# Design review: a minibinder for a Coprococcus zinc-ribbon domain-containing protein

The surface this binder covers is a mostly helical face of a zinc-ribbon domain-containing protein from Coprococcus. Aromatic rings, methionines and other nonpolar side chains share that face with charged and polar ones. The binder is a 73-residue minibinder.

Target sequence: MRWRTENMYCTRCGKEIRSDQKFCGNCGAKNVNYQEKNDLKEMIEKAAAGEENALEKIYNLTYVQGFAIALQMVKNEQDAMDIMQDAYISAFRNLKQIEDPKRLKSWFNCIVANKCKDWLKKKSQKRNMKRN

Starting binder sequence: SNDPNDDPFTRRLKRVLQKIQLKQFRELLKIAKEKGKSEEIINEIKDIIEKIKKIPGKDYLEQFARLRKEIFQ

This is the structural model for those sequences.
Amino acid sequence: MRWRTENMYCTRCGKEIRSDQKFCGNCGAKNVNYQEKNDLKEMIEKAAAGEENALEKIYNLTYVQGFAIALQMVKNEQDAMDIMQDAYISAFRNLKQIEDPKRLKSWFNCIVANKCKDWLKKKSQKRNMKRN
Amino acid sequence: SNDPNDDPFTRRLKRVLQKIQLKQFRELLKIAKEKGKSEEIINEIKDIIEKIKKIPGKDYLEQFARLRKEIFQ
């Protein structure tokens, strides 16, 4: 049985730790899951303010899966690349709408999927011969 | 793309995306040179870097993945 990152155990001593605990009550080590959640929140706040390193971190966390979704949906590499650019512009304008920092990836993937759906509707009106 | 009608926020985001791709390919170029890869591979990476500089927002992910595989094999 392998460990899951959502299982709240101290990485130093193995005792159970709550996600809202900053430090392990047994050994004093920082809770890795607490640090990760607050690192994500801070990253999103900095990116919403336009900080380039934070925007780059979001891109690196989201691009590969998002592009795979776009390519699968539109079946054309150039169109998927255009969709990804539009998706990032929309995402970066709306970063403050994220309520749970841990949902960043799923939130972004929804933006990508929605842009693909809109693109497919427009293409079906212009003799897009492919069907979903 | 460089749409002259883009608002300042959109222009900043497009420059960030451009910088990310440039960093990725420049790092790949450095590694290709360190590993002694062929002049053909090195010139292809250099050509892509020049294209990214001129046309921000175009994505070279497929080329990046292929070149990375060739360089690290």

All structures and outcomes here are computed, by predicting each complex and assessing its interface, and none is measured. Each variant adds one binder mutation to the running best and is compared with it. The first running best is the starting design, which the prediction cannot place reliably on the target.

## Helices 3 and 1

L61Q swaps a leucine in binder helix 3 for a polar glutamine. Without a reliable starting pose, L61 has no contacts to assign. The L61Q variant is predicted to bind no differently. Its placement is also uncertain, so the result says little about what this position needs in a docked binder. L61 stays.

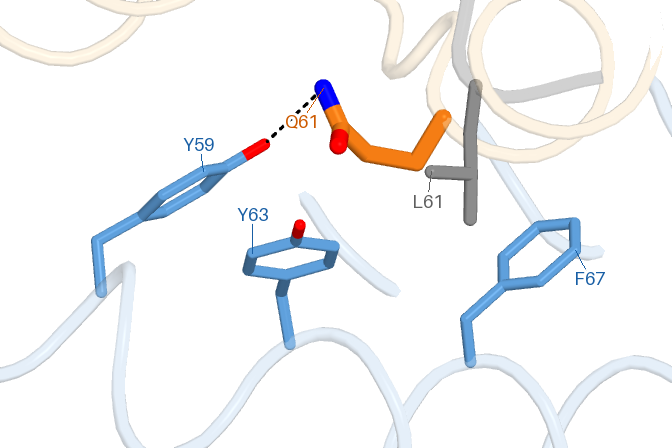
L61Q with target Y59, Y63 and F67, showing the old side chain in gray, the new one in orange and target residues in blue. Only one of the repeated predictions is pictured each time, with dashes for its possible hydrogen bonds; the text follows the consensus of the predictions, so the two can differ.

L13I replaces a helix 1 leucine, whose contacts are likewise unknown, with its isomer. In the computational screen, L13I is predicted to strengthen binding. The binder now takes a defined pose, with I13 against target L55, I89 and F92. Isoleucine branches closer to the backbone, and that shape may fit this hydrophobic patch better. The variant becomes the running best.

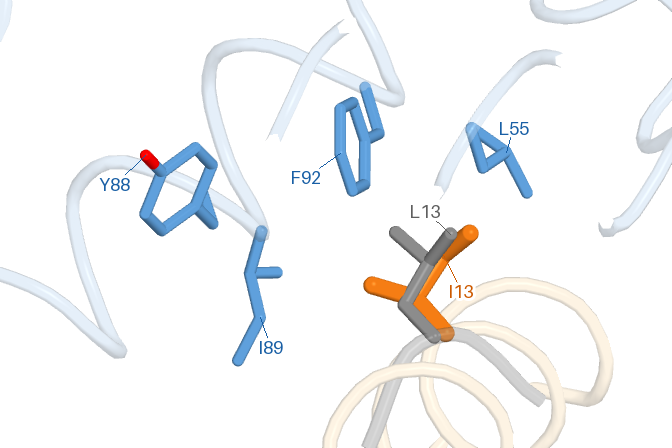
L13I with target L55, Y88, I89 and F92.

Q63V puts a small branched side chain in helix 3, in place of a glutamine that has no consistent contact with the target. The bottom line on Q63V is that predicted binding is unaffected. Valine finds no partner either, which probably explains the result, and Q63 stays.

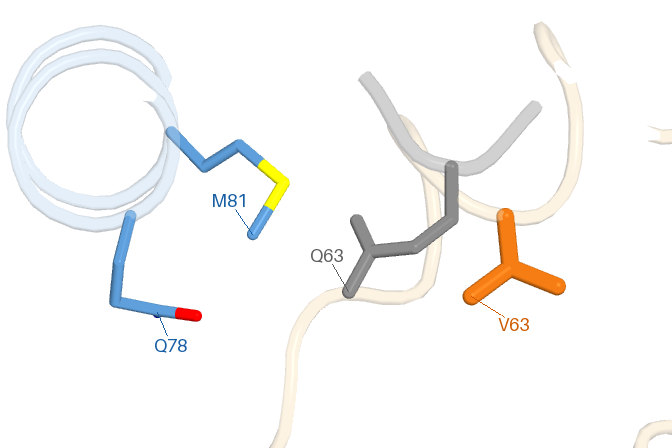
Q63V with target Q78 and M81.

## The binder's loops

Y60M changes the loop before helix 3, where the tyrosine makes no lasting contact with the target. For this variant, the modelled interface binds about as well as before. M60 only grazes target M81, apparently too lightly to matter, and the mutation is not kept.

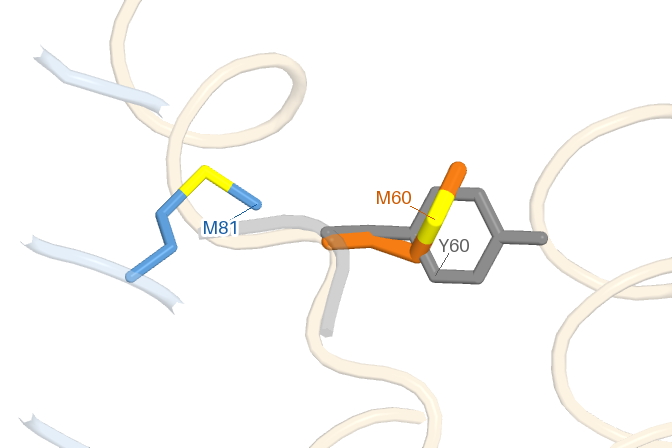
Y60M with target M81, the earlier binder superimposed on the new pose.

D7P alters the loop before helix 1, where the aspartate forms a salt bridge with target R93. The screen predicts that D7P weakens binding. The binder can no longer be placed with confidence. Losing the charge pair is a likely cause, though proline also restricts the backbone, and this variant cannot separate the two effects. D7 stays.

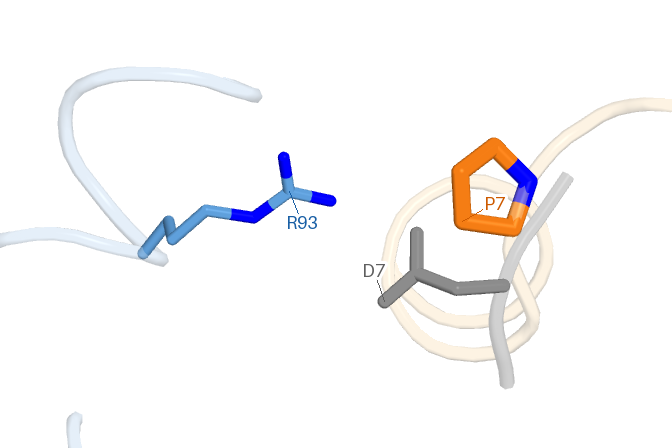
D7P with target R93.

## Helix 3 near target E77 and M81

E62A shortens a helix 3 glutamate that rests against target M81 and lies close to the negative charge of target E77. The bottom line is greatly improved predicted binding. A62 sits against target F67, E77 and M81. Nearby, binder L61 gains contact with target F67, and binder F64 with target Y63. Removing both charge repulsion and bulk plausibly lets the helix settle onto these aromatic rings. E62A joins L13I in the running best.

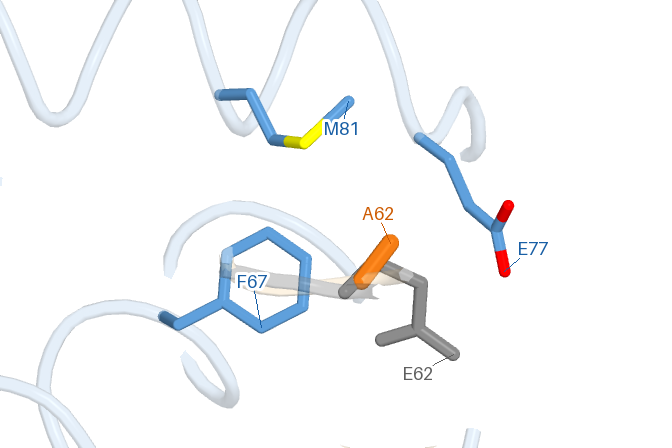
E62A with target F67, E77 and M81, the earlier binder superimposed on the new pose.

Q63V is now tried in this new background, where the glutamine lies against target M81. This time the variant is predicted to bind worse. V63 holds no consistent target contact, perhaps because it is too short to reach the methionine. The mutation made no difference when Q63 had no partner, so its cost seems to depend on how the helix is seated. Q63 stays.

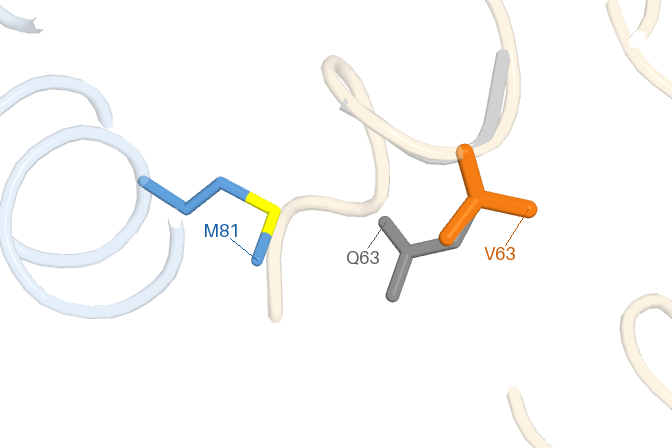
Q63V with target M81.

## Basic side chains on the binder helices

K23Y replaces a helix 1 lysine that lies along target E56 and forms a salt bridge with it. In the screen, K23Y is predicted to weaken binding sharply. No reliable pose remains. A neutral tyrosine cannot replace the charge pair, and its rigid ring may fit poorly where the flexible lysine lay. K23 stays.

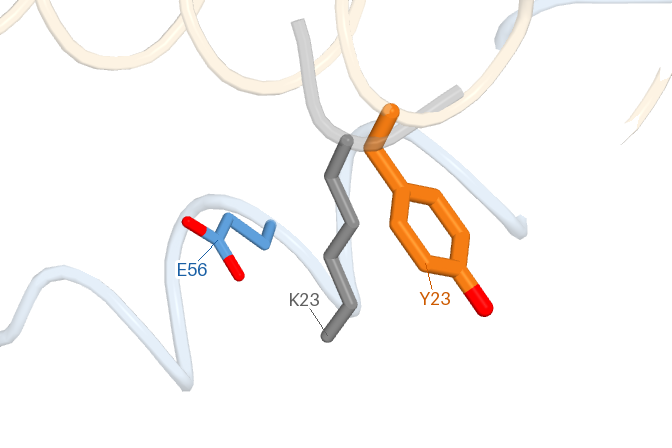
K23Y with target E56.

R68Q removes a positive charge from helix 3, where the arginine leans on target Y9. The net result is no change in predicted binding. Q68 has no regular partner on the target, which suggests that the contact with target Y9 contributes little. The running best keeps R68.

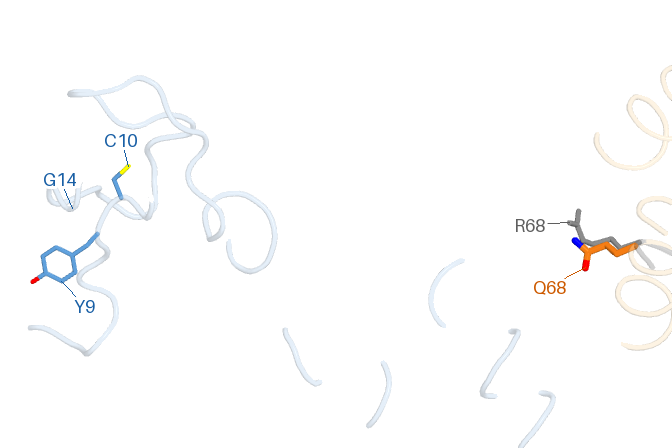
R68Q with target Y9, C10 and G14.

## The loop beside target M81, M84 and Q85

D59L exchanges a loop aspartate, in contact with target M81, for a nonpolar side chain of similar size. The D59L variant is predicted to bind far better. L59 nestles against target M84 and Q85, while binder Q21 gains a hydrogen bond to target Y59 and binder L61 gains contact with target M81. Burying a carboxylate beside methionines is costly, so leucine probably suits this surface better, and the added contacts suggest a wider adjustment of the fit. D59L is carried forward with L13I and E62A.

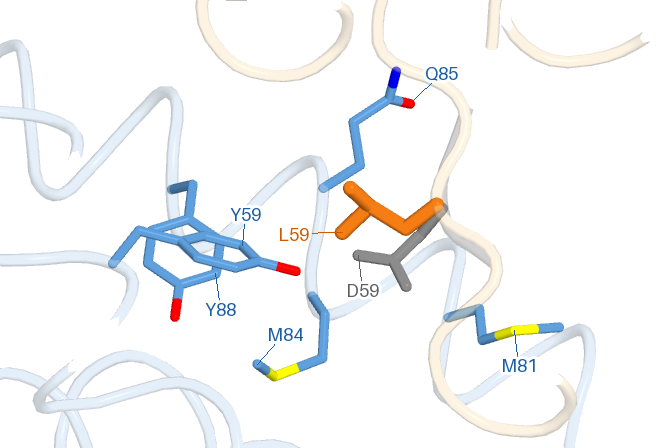
D59L with target Y59, M81, M84, Q85 and Y88.

L59I moves the branch point of that leucine, which touches target M84 and Q85. The screen predicts essentially unchanged binding. I59 contacts target M81, M84 and Q85, but the two contacts just gained by binder Q21 and L61 are lost. These changes may offset each other, or nonpolar character here may matter more than exact shape. L59 stays.

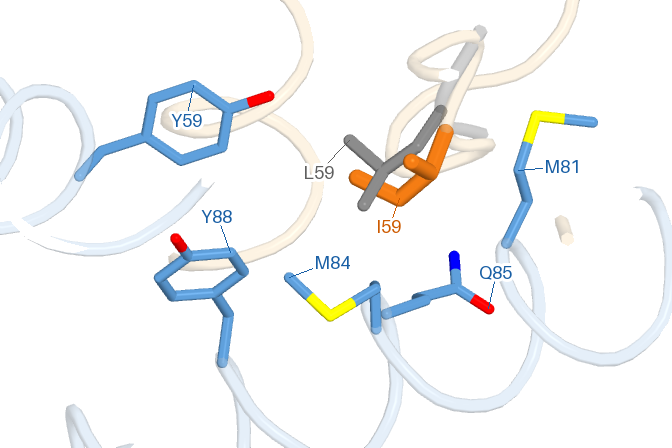
L59I with target Y59, M81, M84, Q85 and Y88.

## Along helix 1

F9L reduces an aromatic side chain that lies against target F92 and R93. On balance, predicted binding is unaffected. L9 keeps the contact with target R93 but not with F92, so the contact between the two rings appears dispensable. The mutation is not kept.

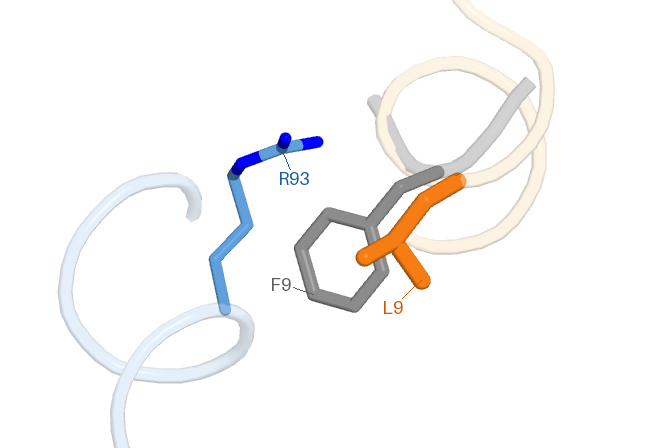
F9L with target R93, the earlier binder superimposed on the new pose.

Q24S shortens a glutamine that only brushes target Y59, N60 and Y63. For this variant, the modelled interface binds no differently. Serine makes no consistent contact, and the light contacts it gives up were probably worth little. Q24 stays.

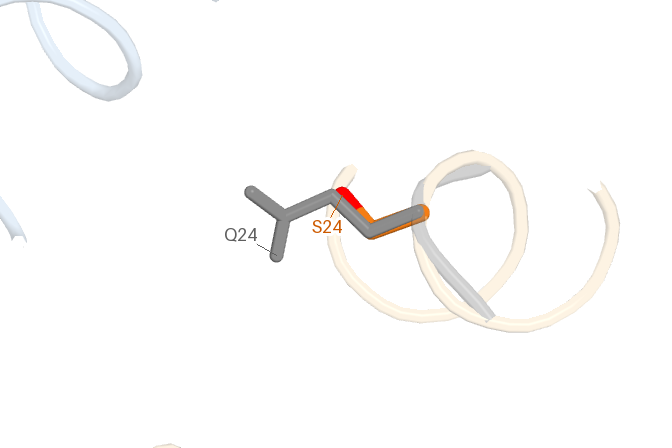
Q24S, with the earlier binder superimposed on the new pose and no target residue near enough to draw.

## Helix 3 and the loop before it

F64L replaces the helix 3 phenylalanine that rests on target Y63. In the screen, F64L is predicted to leave binding unchanged. Leucine touches the same tyrosine, suggesting that a ring is not required. Elsewhere, binder Q21 loses its hydrogen bond to target Y59, while binder Q24 forms one and packs against that residue, a possible compensation. F64 stays.

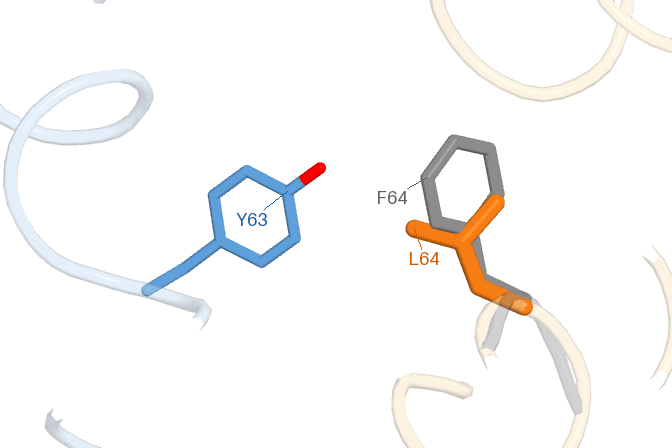
F64L with target Y63, the earlier binder superimposed on the new pose.

I71V trims one carbon from an isoleucine near the binder's C-terminus that has no lasting target contact. The bottom line is about the same predicted binding. V71 does not engage the target either, so the position probably lies outside the interface. I71 stays.

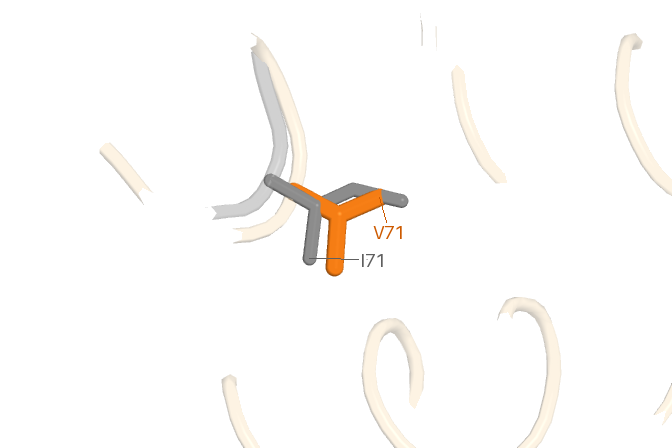
I71V, with the earlier binder superimposed on the new pose and no target residue near enough to draw.

K58Y replaces a loop lysine that makes only glancing contact with target Q78 and Q85. The K58Y variant is predicted to bind no differently. Y58 forms a hydrogen bond to target Q78, and binder L59 gains contact with target Y88. The contacts do not explain why these additions bring no benefit. K58 stays.

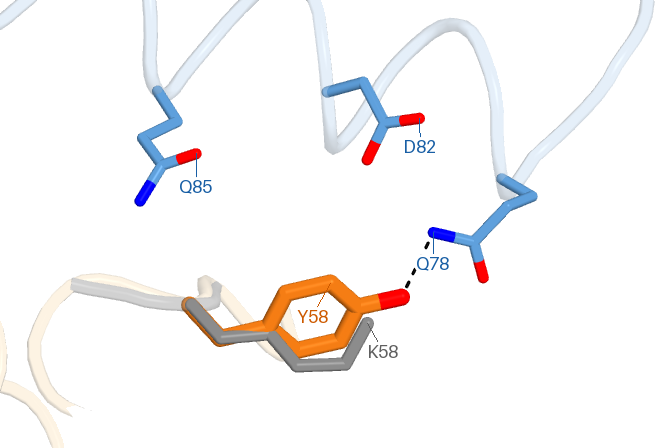
K58Y with target Q78, D82 and Q85.

## The whole interface

The best design overall carries L13I, E62A and D59L. It has a confidently modelled interface and is predicted to bind far better than the start.

Final binder sequence: SNDPNDDPFTRRIKRVLQKIQLKQFRELLKIAKEKGKSEEIINEIKDIIEKIKKIPGKLYLAQFARLRKEIFQ

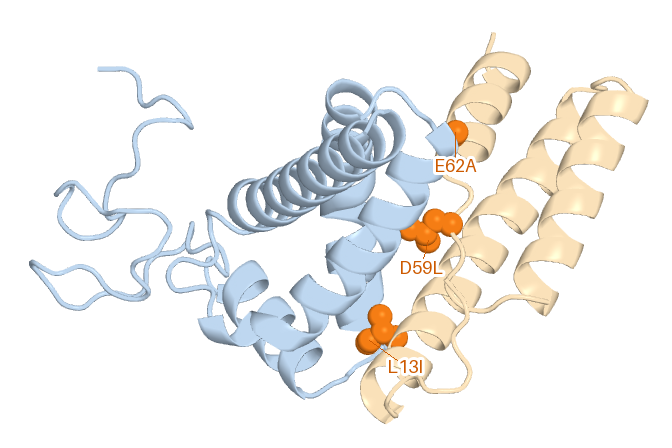
The whole final complex, with the target in pale blue, the binder in pale orange and the side chains that differ from the start as orange spheres.

Along helix 1, the predictions favor a nonpolar stripe with complementary charges at either end. Isoleucine is preferred to leucine at binder position 13, against target I89 and F92. Binder V16, L17 and I20 continue the stripe over target L55, Y59 and Y88, though no variant tests them. At one end, acidic binder D7 pairs with target R93. At the other, basic binder K23 pairs with target E56, and the untested K19 with target E52.

In helix 3 and the loop before it, the predictions favor leucine or isoleucine at binder position 59, against target M84 and Q85, and a small, uncharged alanine at position 62, beside target F67, E77 and M81. With that alanine in place, glutamine is preferred to valine at position 63. Binder L61 covers target Y63, F67, M81 and M84 in the final model, and either phenylalanine or leucine serves at binder position 64.

The predictions argue against acidic side chains at binder positions 59 and 62, and against replacements such as D7P and K23Y that remove the salt bridges to target R93 and E56. The substitutions tried at binder positions 9, 24, 58, 60, 68 and 71 leave predicted binding about the same, so these positions appear to offer more freedom.